The binder covers a surface of the target made of several beta strands, a neighbouring helix and nearby loops. The target is a DUF2835 family protein from Alteromonadaceae, possibly a single domain of it, and the binder is a nanobody. All structures and binding effects described here are computed, and none has been measured.

Target sequence: MSQTYFFSLDVSIQECEQLYTGLHHTVTATAHNGLRVQLPSANLRKFIKPNGIKGVFCMIVDSHNKIQSFQQVK

Starting nanobody: QVQLQESGGGLVQAGGSLRLSCAASGNVSSIHRTGWYRQAPGKERELVASIVSDGITYYADSVKGRFTISRDNAKNTVYLQMNSLKPEDTAVYYCAATPRIAGGLYRGGKPPDDYWGQGTQVTVSS

The two are predicted to dock like this:
Amino acid sequence: MSQTYFFSLDVSIQECEQLYTGLHHTVTATAHNGLRVQLPSANLRKFIKPNGIKGVFCMIVDSHNKIQSFQQVK
Amino acid sequence: QVQLQESGGGLVQAGGSLRLSCAASGNVSSIHRTGWYRQAPGKERELVASIVSDGITYYADSVKGRFTISRDNAKNTVYLQMNSLKPEDTAVYYCAATPRIAGGLYRGGKPPDDYWGQGTQVTVSS
Repeated sequence: MSQTYFFSLDVSIQECEQLYTGLHHTVTATAHNGLRVQLPSANLRKFIKPNGIKGVFCMIVDSHNKIQSFQQVK
Repeated sequence: QVQLQESGGGLVQAGGSLRLSCAASGNVSSIHRTGWYRQAPGKERELVASIVSDGITYYADSVKGRFTISRDNAKNTVYLQMNSLKPEDTAVYYCAATPRIAGGLYRGGKPPDDYWGQGTQVTVSS
């Protein structure tokens, strides 16, 4: 059984630099349903654009909290 | 810092309507998300509805189709329109604002605390 989380991000390009530091392997986001979700920093790096990260994301996790998919949907 | 002030609670007959207001002041540009929560006696606080700064909304299953969350940016106020109220909706309702640190991201640690209002009582009689 899997769980689906939607969350919005609006991260500046300056803030994105911290995704590359290696000091923090995970980040925490607040889903639209209010739950705090934790994901690897590496999953966000591919969404960095010149204006940062801006959009809506969908994360699906399995019953053991392993990420099955992570995609930008808007 | 952000301050939140709820208003609009009260006593209403089942089937009736109320509109709650959450007025924000202070550094309101720092708000990423505003949520309405409720807590009935003897129960844990639960999320009822939320609205993100990009306009996306969420509703708990128990209130879908009856409650509507909206935002007036000119007034820095988030509303919860509650229709078709049931006795089960009786609770203290709180608004909470989630700060915009790293666009809703928190690295390596505890997320920052939300800002909370004082609460407003909603009582639905049968």

Residues are numbered sequentially along each chain, without an antibody numbering scheme. The nanobody's CDR1 and CDR2 loops lie near target Ser8 and His32, while CDR3 runs along the strands carrying target Asp10 and Thr28. Every mutation is in the binder, and each mutant is compared with the reference, the best design up to that point.

Q: With leucine in place of Ser50, would you expect a stronger or weaker binder?

A: Weaker, by prediction. In the reference, this CDR2 serine hydrogen-bonds to the backbone of target His32. Leucine is larger and has no hydroxyl to make that bond, which may explain the loss, but the mutant cannot be placed reliably on the target.

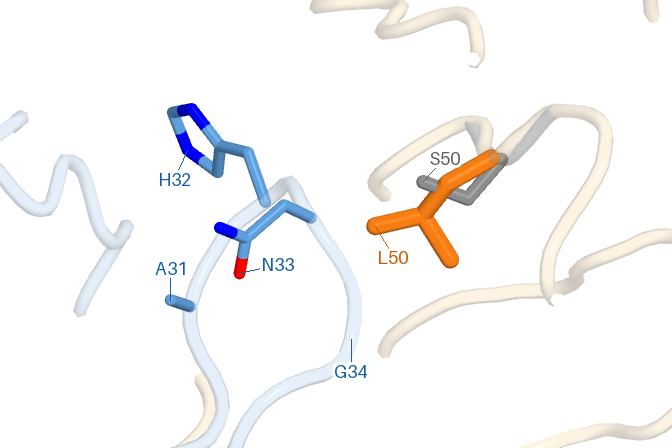
Leucine in place of Ser50, laid onto the reference pose near target His32 and Asn33, with the old side chain gray, the new one orange and target residues blue. Throughout, dashed lines are the polar contacts of just the one model drawn; a bond that most other predictions lack is treated as absent in the text.

Q: Is any binding penalty predicted from tyrosine in place of Arg107?

A: None; the prediction is a bonus. The CDR3 arginine rests against Gln18 of the target helix. Tyrosine keeps that contact, extends to target Leu19, His24 and Val27, and hydrogen-bonds to the backbone of target Glu15. An aromatic ring with a polar tip seems to suit this partly hydrophobic patch, even though binder Gly108 loses its backbone bond to target Thr26. This mutant becomes the reference.

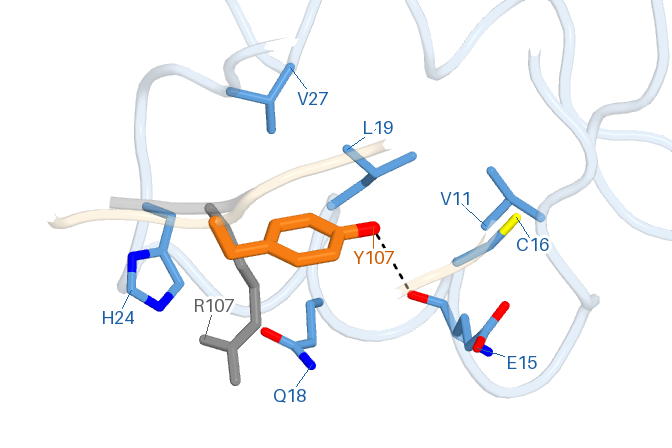
Tyrosine in place of Arg107, with target Glu15, Gln18, Leu19, His24 and Val27.

Q: With proline in place of Gly104 and histidine in place of Tyr107, is predicted binding increased, decreased or unchanged?

A: Decreased, sharply. Gly104 in CDR3 only grazes target Leu9 and the strand from Thr28 to Thr30. Proline restricts the backbone, and histidine is shorter and more polar than the tyrosine lying against the helix. Either could hurt, and the mutant yields no dependable pose.

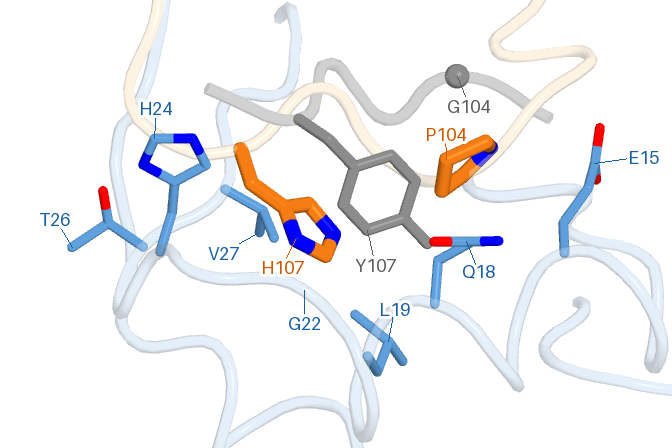
Proline in place of Gly104 and histidine in place of Tyr107, with target Glu15, Gln18, Leu19 and His24.

Q: Does serine in place of Tyr106 leave predicted binding intact?

A: No, it impairs it. Both residues pair their CDR3 backbone with that of target Thr28, but only tyrosine also packs against the threonine. The ring apparently adds something that backbone pairing alone cannot supply.

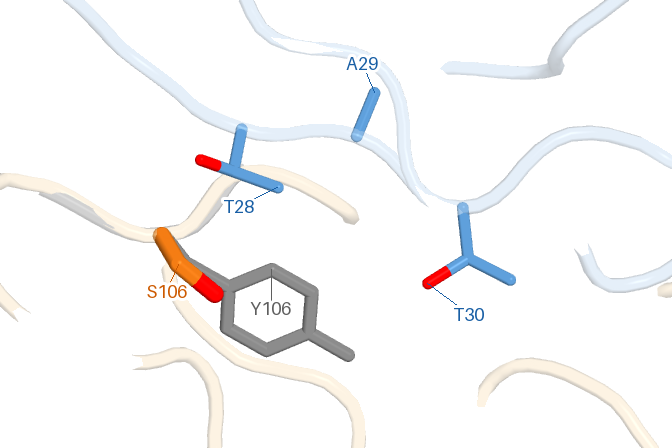
Serine in place of Tyr106, with target Thr28, Ala29 and Thr30.

Q: Would threonine in place of Gly108 give a stronger or weaker binder in the model?

A: Weaker. In the reference, the backbone of this CDR3 glycine hydrogen-bonds to target His24. Threonine leans on the histidine but lacks the bond. Its branched side chain may disfavor the backbone shape that the bond requires.

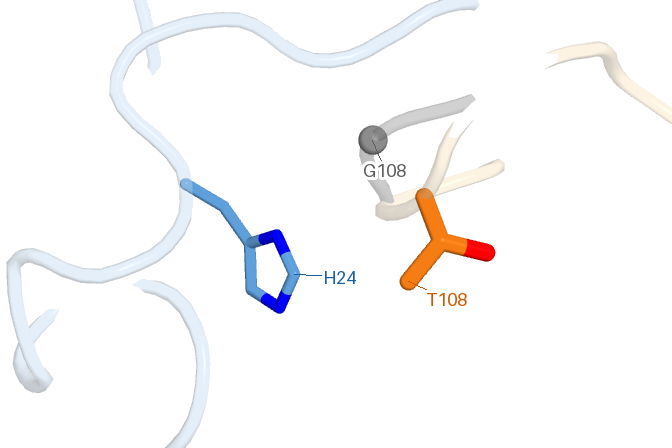
Threonine in place of Gly108, beside target His24.

Q: Is there a computed binding penalty for histidine in place of Gly103?

A: Yes, there is a penalty. Gly103 in CDR3 makes a backbone-to-backbone hydrogen bond with target Asp10. Such a close approach may leave little room for a ring, though the mutant's position on the target is too uncertain to confirm this.

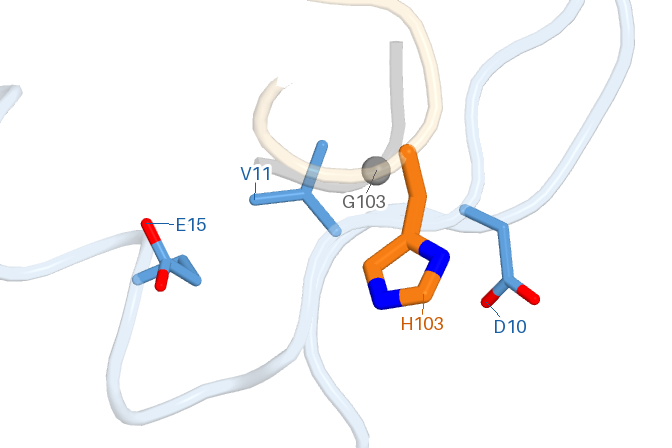
Histidine in place of Gly103, with target Asp10, Val11 and Glu15.

Q: Classify the predicted effect of glutamine in place of Gly104: is binding increased, decreased or unchanged?

A: Decreased. Where glycine hardly meets the target, glutamine packs against target Leu9 and Asp10 and hydrogen-bonds to the Asp10 backbone. These added contacts do not explain the decline. Perhaps the loop needs glycine's flexibility or small size here.

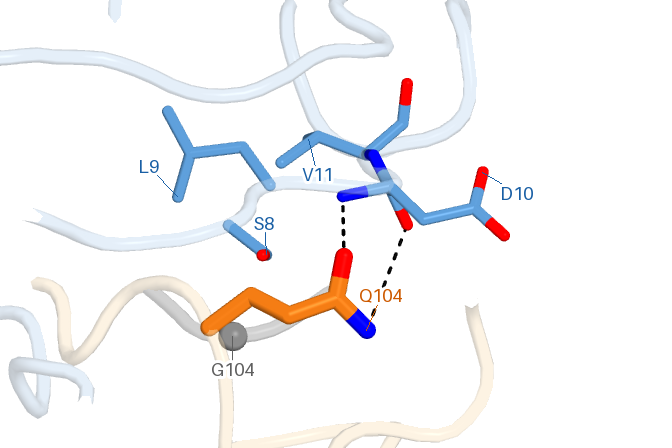
Glutamine in place of Gly104, with target Ser8, Leu9, Asp10 and Val11.

Q: Is binding expected to stay intact with serine in place of Ile101?

A: Yes, and it is predicted to improve. Neither side chain at this CDR3 position touches the target consistently, but the neighbouring binder Ala102 now packs against target Glu15. The benefit may be indirect, with a small polar residue letting the loop settle nearer the helix. The serine is carried forward in the reference.

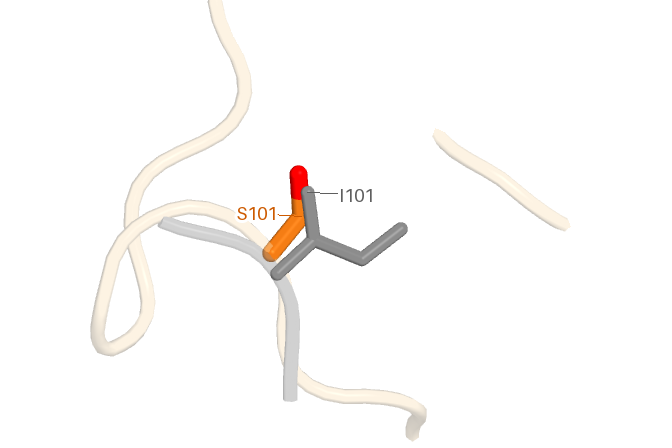
Serine in place of Ile101, with no target residue close enough to be drawn.

Q: With valine in place of Ile56, would you expect a stronger or weaker binder?

A: Neither; predicted binding is comparable. The CDR2 isoleucine lies against target His32 and Val56. Valine, one carbon shorter, reaches only the histidine, so the contact with target Val56 seems to matter little. The reference keeps isoleucine.

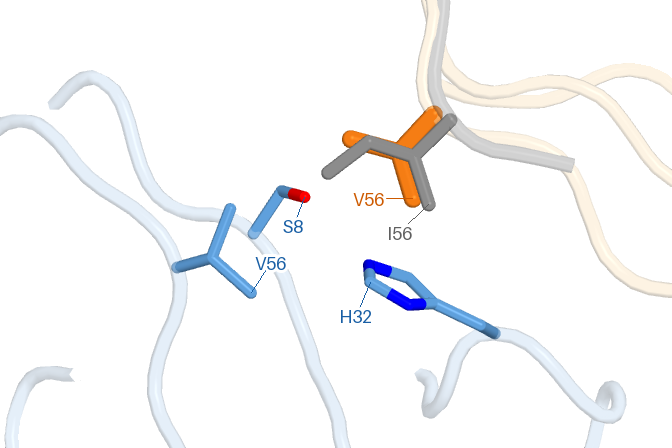
Valine in place of Ile56, with target Ser8, His32 and Val56.

Q: Does the model show any binding penalty from phenylalanine in place of Arg100 together with threonine in place of Gly104?

A: Yes, a large one. Arg100 in CDR3, which forms a salt bridge with target Asp10 in the starting design, now only brushes it, and phenylalanine finds no lasting contact. Threonine packs against target Leu9 and Asp10 and bonds to the Asp10 backbone. Meanwhile, binder Gly103 loses its bond to target Asp10, Ala102 leaves target Glu15, and binder Arg33 loses its bond to the backbone of target His32. The loop appears to shift, but neither mutation can be singled out.

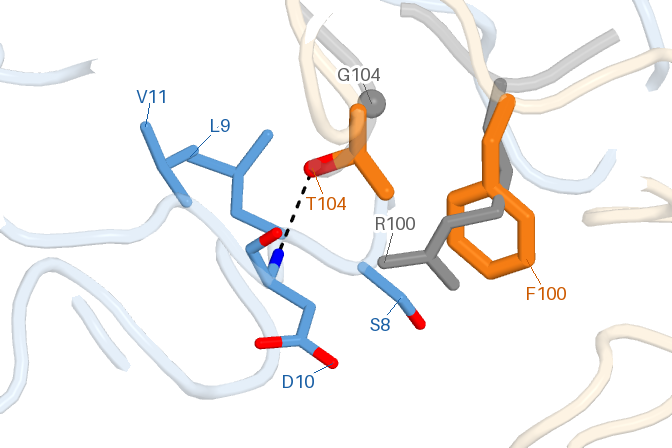
Phenylalanine in place of Arg100 and threonine in place of Gly104, with target Ser8, Leu9, Asp10 and Val11.

Q: With proline in place of Gly104 and leucine in place of Gly108, is computed binding increased, decreased or unchanged?

A: Greatly decreased. Both glycines touch the target only lightly in this reference, Gly108 near target His24 and Thr26. Replacing both probably limits the shapes CDR3 can take. No trustworthy pose emerges, and the share of each mutation is unknown.

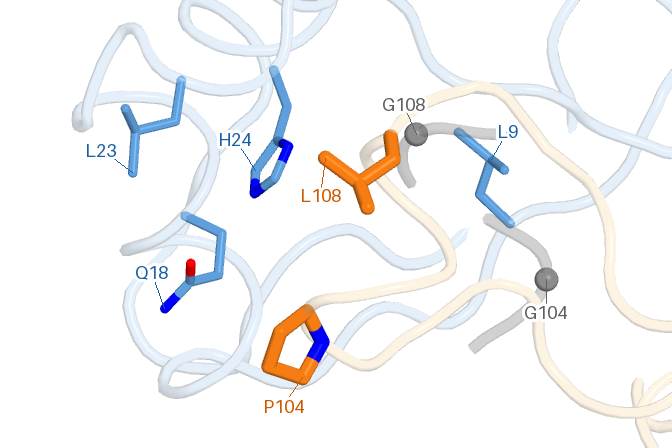
Proline in place of Gly104 and leucine in place of Gly108, with target Leu9, Gln18, Leu23 and His24.

Q: Does asparagine in place of Asp54 leave modelled binding intact?

A: Yes, essentially untouched. Both side chains hydrogen-bond from CDR2 to target Ser8. A serine hydroxyl can partner an amide or a carboxylate, so the negative charge appears dispensable. The reference does not change.

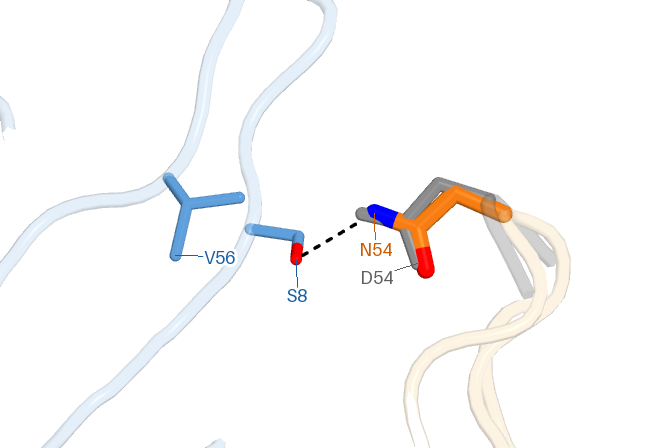
Asparagine in place of Asp54, with target Ser8 and Val56.

Q: Would glutamine in place of Arg33 give a stronger or weaker binder in the model?

A: Stronger. The CDR1 arginine hydrogen-bonds to the backbone of target His32, whereas glutamine bonds to the backbone of target Ala31. The exchange of partners does not by itself explain the gain, though a shorter, neutral side chain may be easier to fit against this strand. This mutant is the new reference.

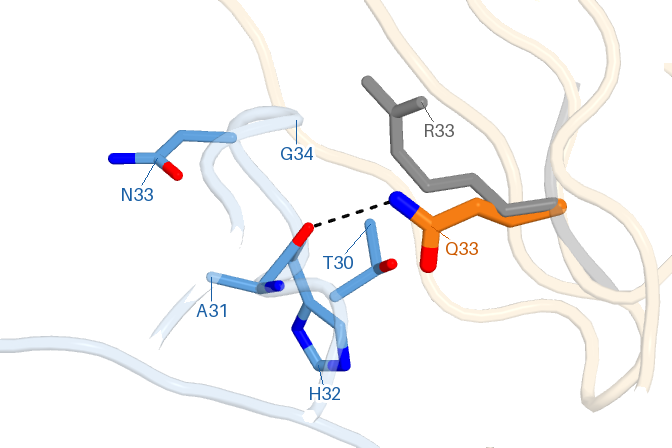
Glutamine in place of Arg33, with target Thr30, Ala31, His32 and Asn33.

Q: Is any binding penalty predicted from valine in place of Gly104?

A: Yes, a severe one. Valine packs against target Leu9, and binder His32 gains a contact with target Ser8. Further along CDR3, however, Tyr106 loses its contact with target Ala29, and Gly108 its backbone bond to target His24. Together with the glutamine mutant, this suggests that a side chain at 104 disturbs the loop, whether polar or hydrophobic.

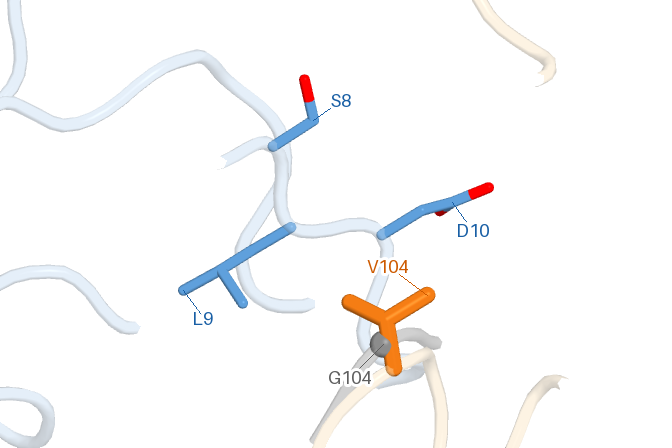
Valine in place of Gly104, with target Ser8, Leu9 and Asp10.

Q: On the current reference, does valine in place of Ile56 leave predicted binding increased, decreased or unchanged?

A: Unchanged. Valine again holds on to target His32 and falls short of target Val56. Either branched hydrophobic residue seems adequate, and isoleucine stays.

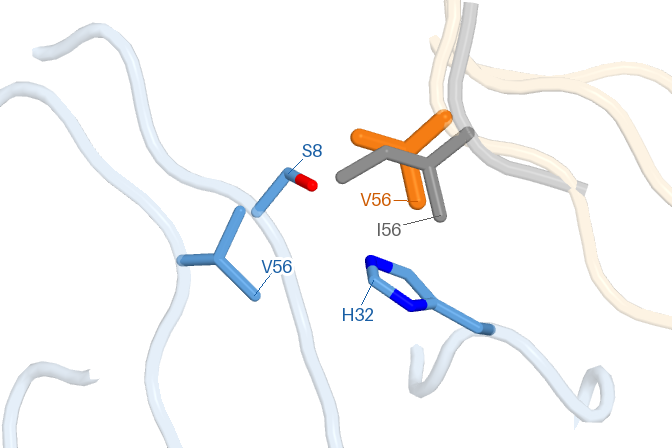
Valine in place of Ile56, near target Ser8, His32 and Val56.

Q: Is binding expected to stay intact with asparagine in place of both Asp54 and Asp114?

A: Yes, and the prediction improves. Asn54 keeps the hydrogen bond to target Ser8. Near the end of CDR3, Asn114 replaces a salt bridge to target Arg36 with a hydrogen bond. The earlier neutral result at 54 hints that 114 matters, but Asn114 is not tested alone, and the contacts do not show why shedding the charges helps. Both mutations enter the reference.

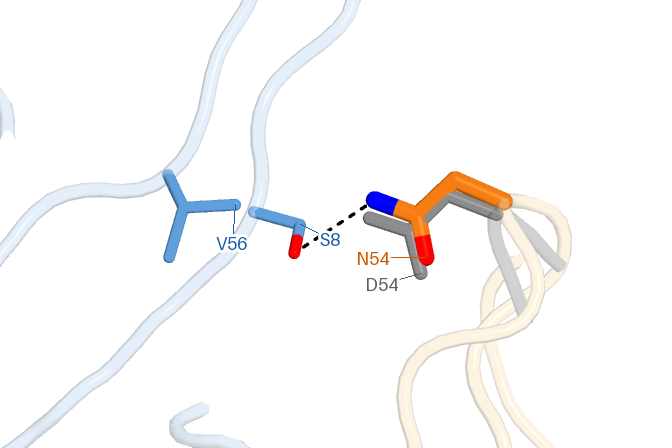
Asparagine in place of Asp54, one of this mutant's mutations, with target Ser8 and Val56.

Q: With lysine in place of Tyr107, would you expect a stronger or weaker binder?

A: Much weaker, by prediction. Lysine keeps only the contact with target His24, giving up target Gln18, Leu19 and Val27 and the bond to the Glu15 backbone. Binder Tyr106 also parts from target Ala29. Like the original arginine, a flexible, positively charged side chain seems unable to fill this patch as tyrosine does.

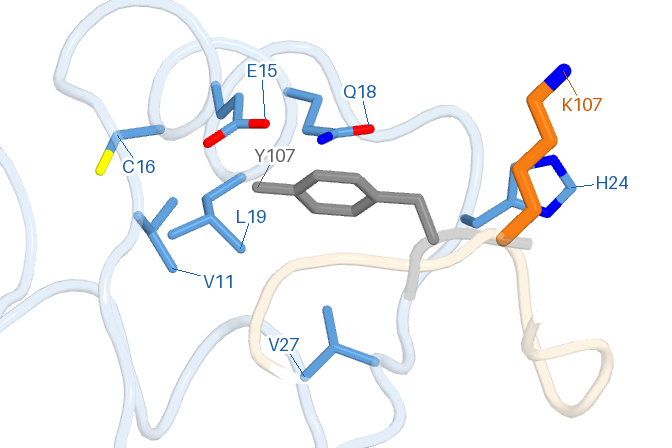
Lysine in place of Tyr107, with target Glu15, Gln18, Leu19, His24 and Val27.

Q: Is there a computed binding penalty for isoleucine in place of Gln33 together with methionine in place of Gly108?

A: Yes, a heavy one. Isoleucine packs against target Thr30 but cannot make glutamine's bond to the backbone of target Ala31. Methionine only skims target His24, and the backbone bond to that histidine passes from position 108 to binder Tyr107. Binder His32 gains contact with target Ser8, while Ala102 leaves target Glu15. Either mutation, or both, could be responsible.

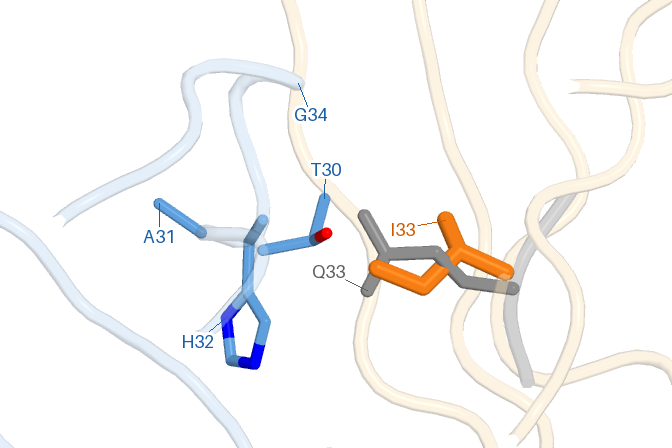
Isoleucine in place of Gln33, one of this mutant's mutations, with target Thr30, Ala31 and His32.

The best design overall carries glutamine in place of Arg33, asparagine in place of Asp54 and Asp114, serine in place of Ile101, and tyrosine in place of Arg107. It is predicted to bind far better than the starting nanobody, and its interface is modelled with confidence.

Final nanobody: QVQLQESGGGLVQAGGSLRLSCAASGNVSSIHQTGWYRQAPGKERELVASIVSNGITYYADSVKGRFTISRDNAKNTVYLQMNSLKPEDTAVYYCAATPRSAGGLYYGGKPPDNYWGQGTQVTVSS

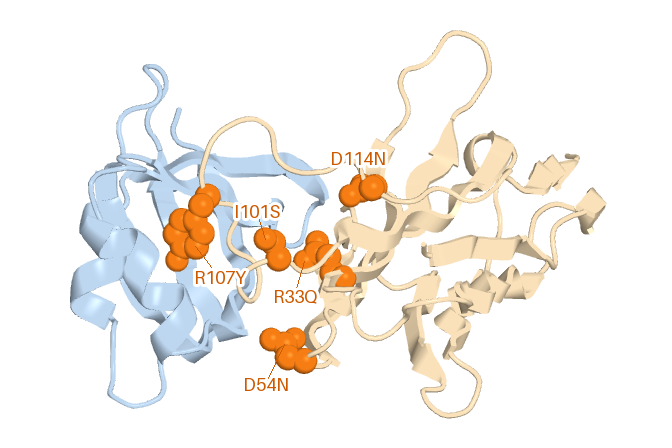
The whole final complex, with the target pale blue, the binder pale orange and the side chains that differ from the start as orange spheres.

For this target, the predictions favor a CDR3 that pairs its backbone with the strands, through Gly103 at target Asp10 and Tyr106 at target Thr28. They favor tyrosine's ring at 106, and tyrosine at 107 to cover target Gln18, Leu19, His24 and Val27 while bonding to the Glu15 backbone. Binder Leu105, never mutated, sits against the hydrophobic target residues Leu9, Val11, Val27 and Leu44.

Around that core, the predictions favor neutral polar side chains: Gln33 and Ser50 bonding to the backbone of target Ala31 and His32, Ser101 away from the contact surface, and Asn54 and Asn114, as a pair, facing target Ser8 and Arg36. Isoleucine or valine serves at binder position 56. They argue against leucine at 50, a long positive side chain at 107, and replacing the glycines at 103, 104 and 108, even when the replacement adds contacts.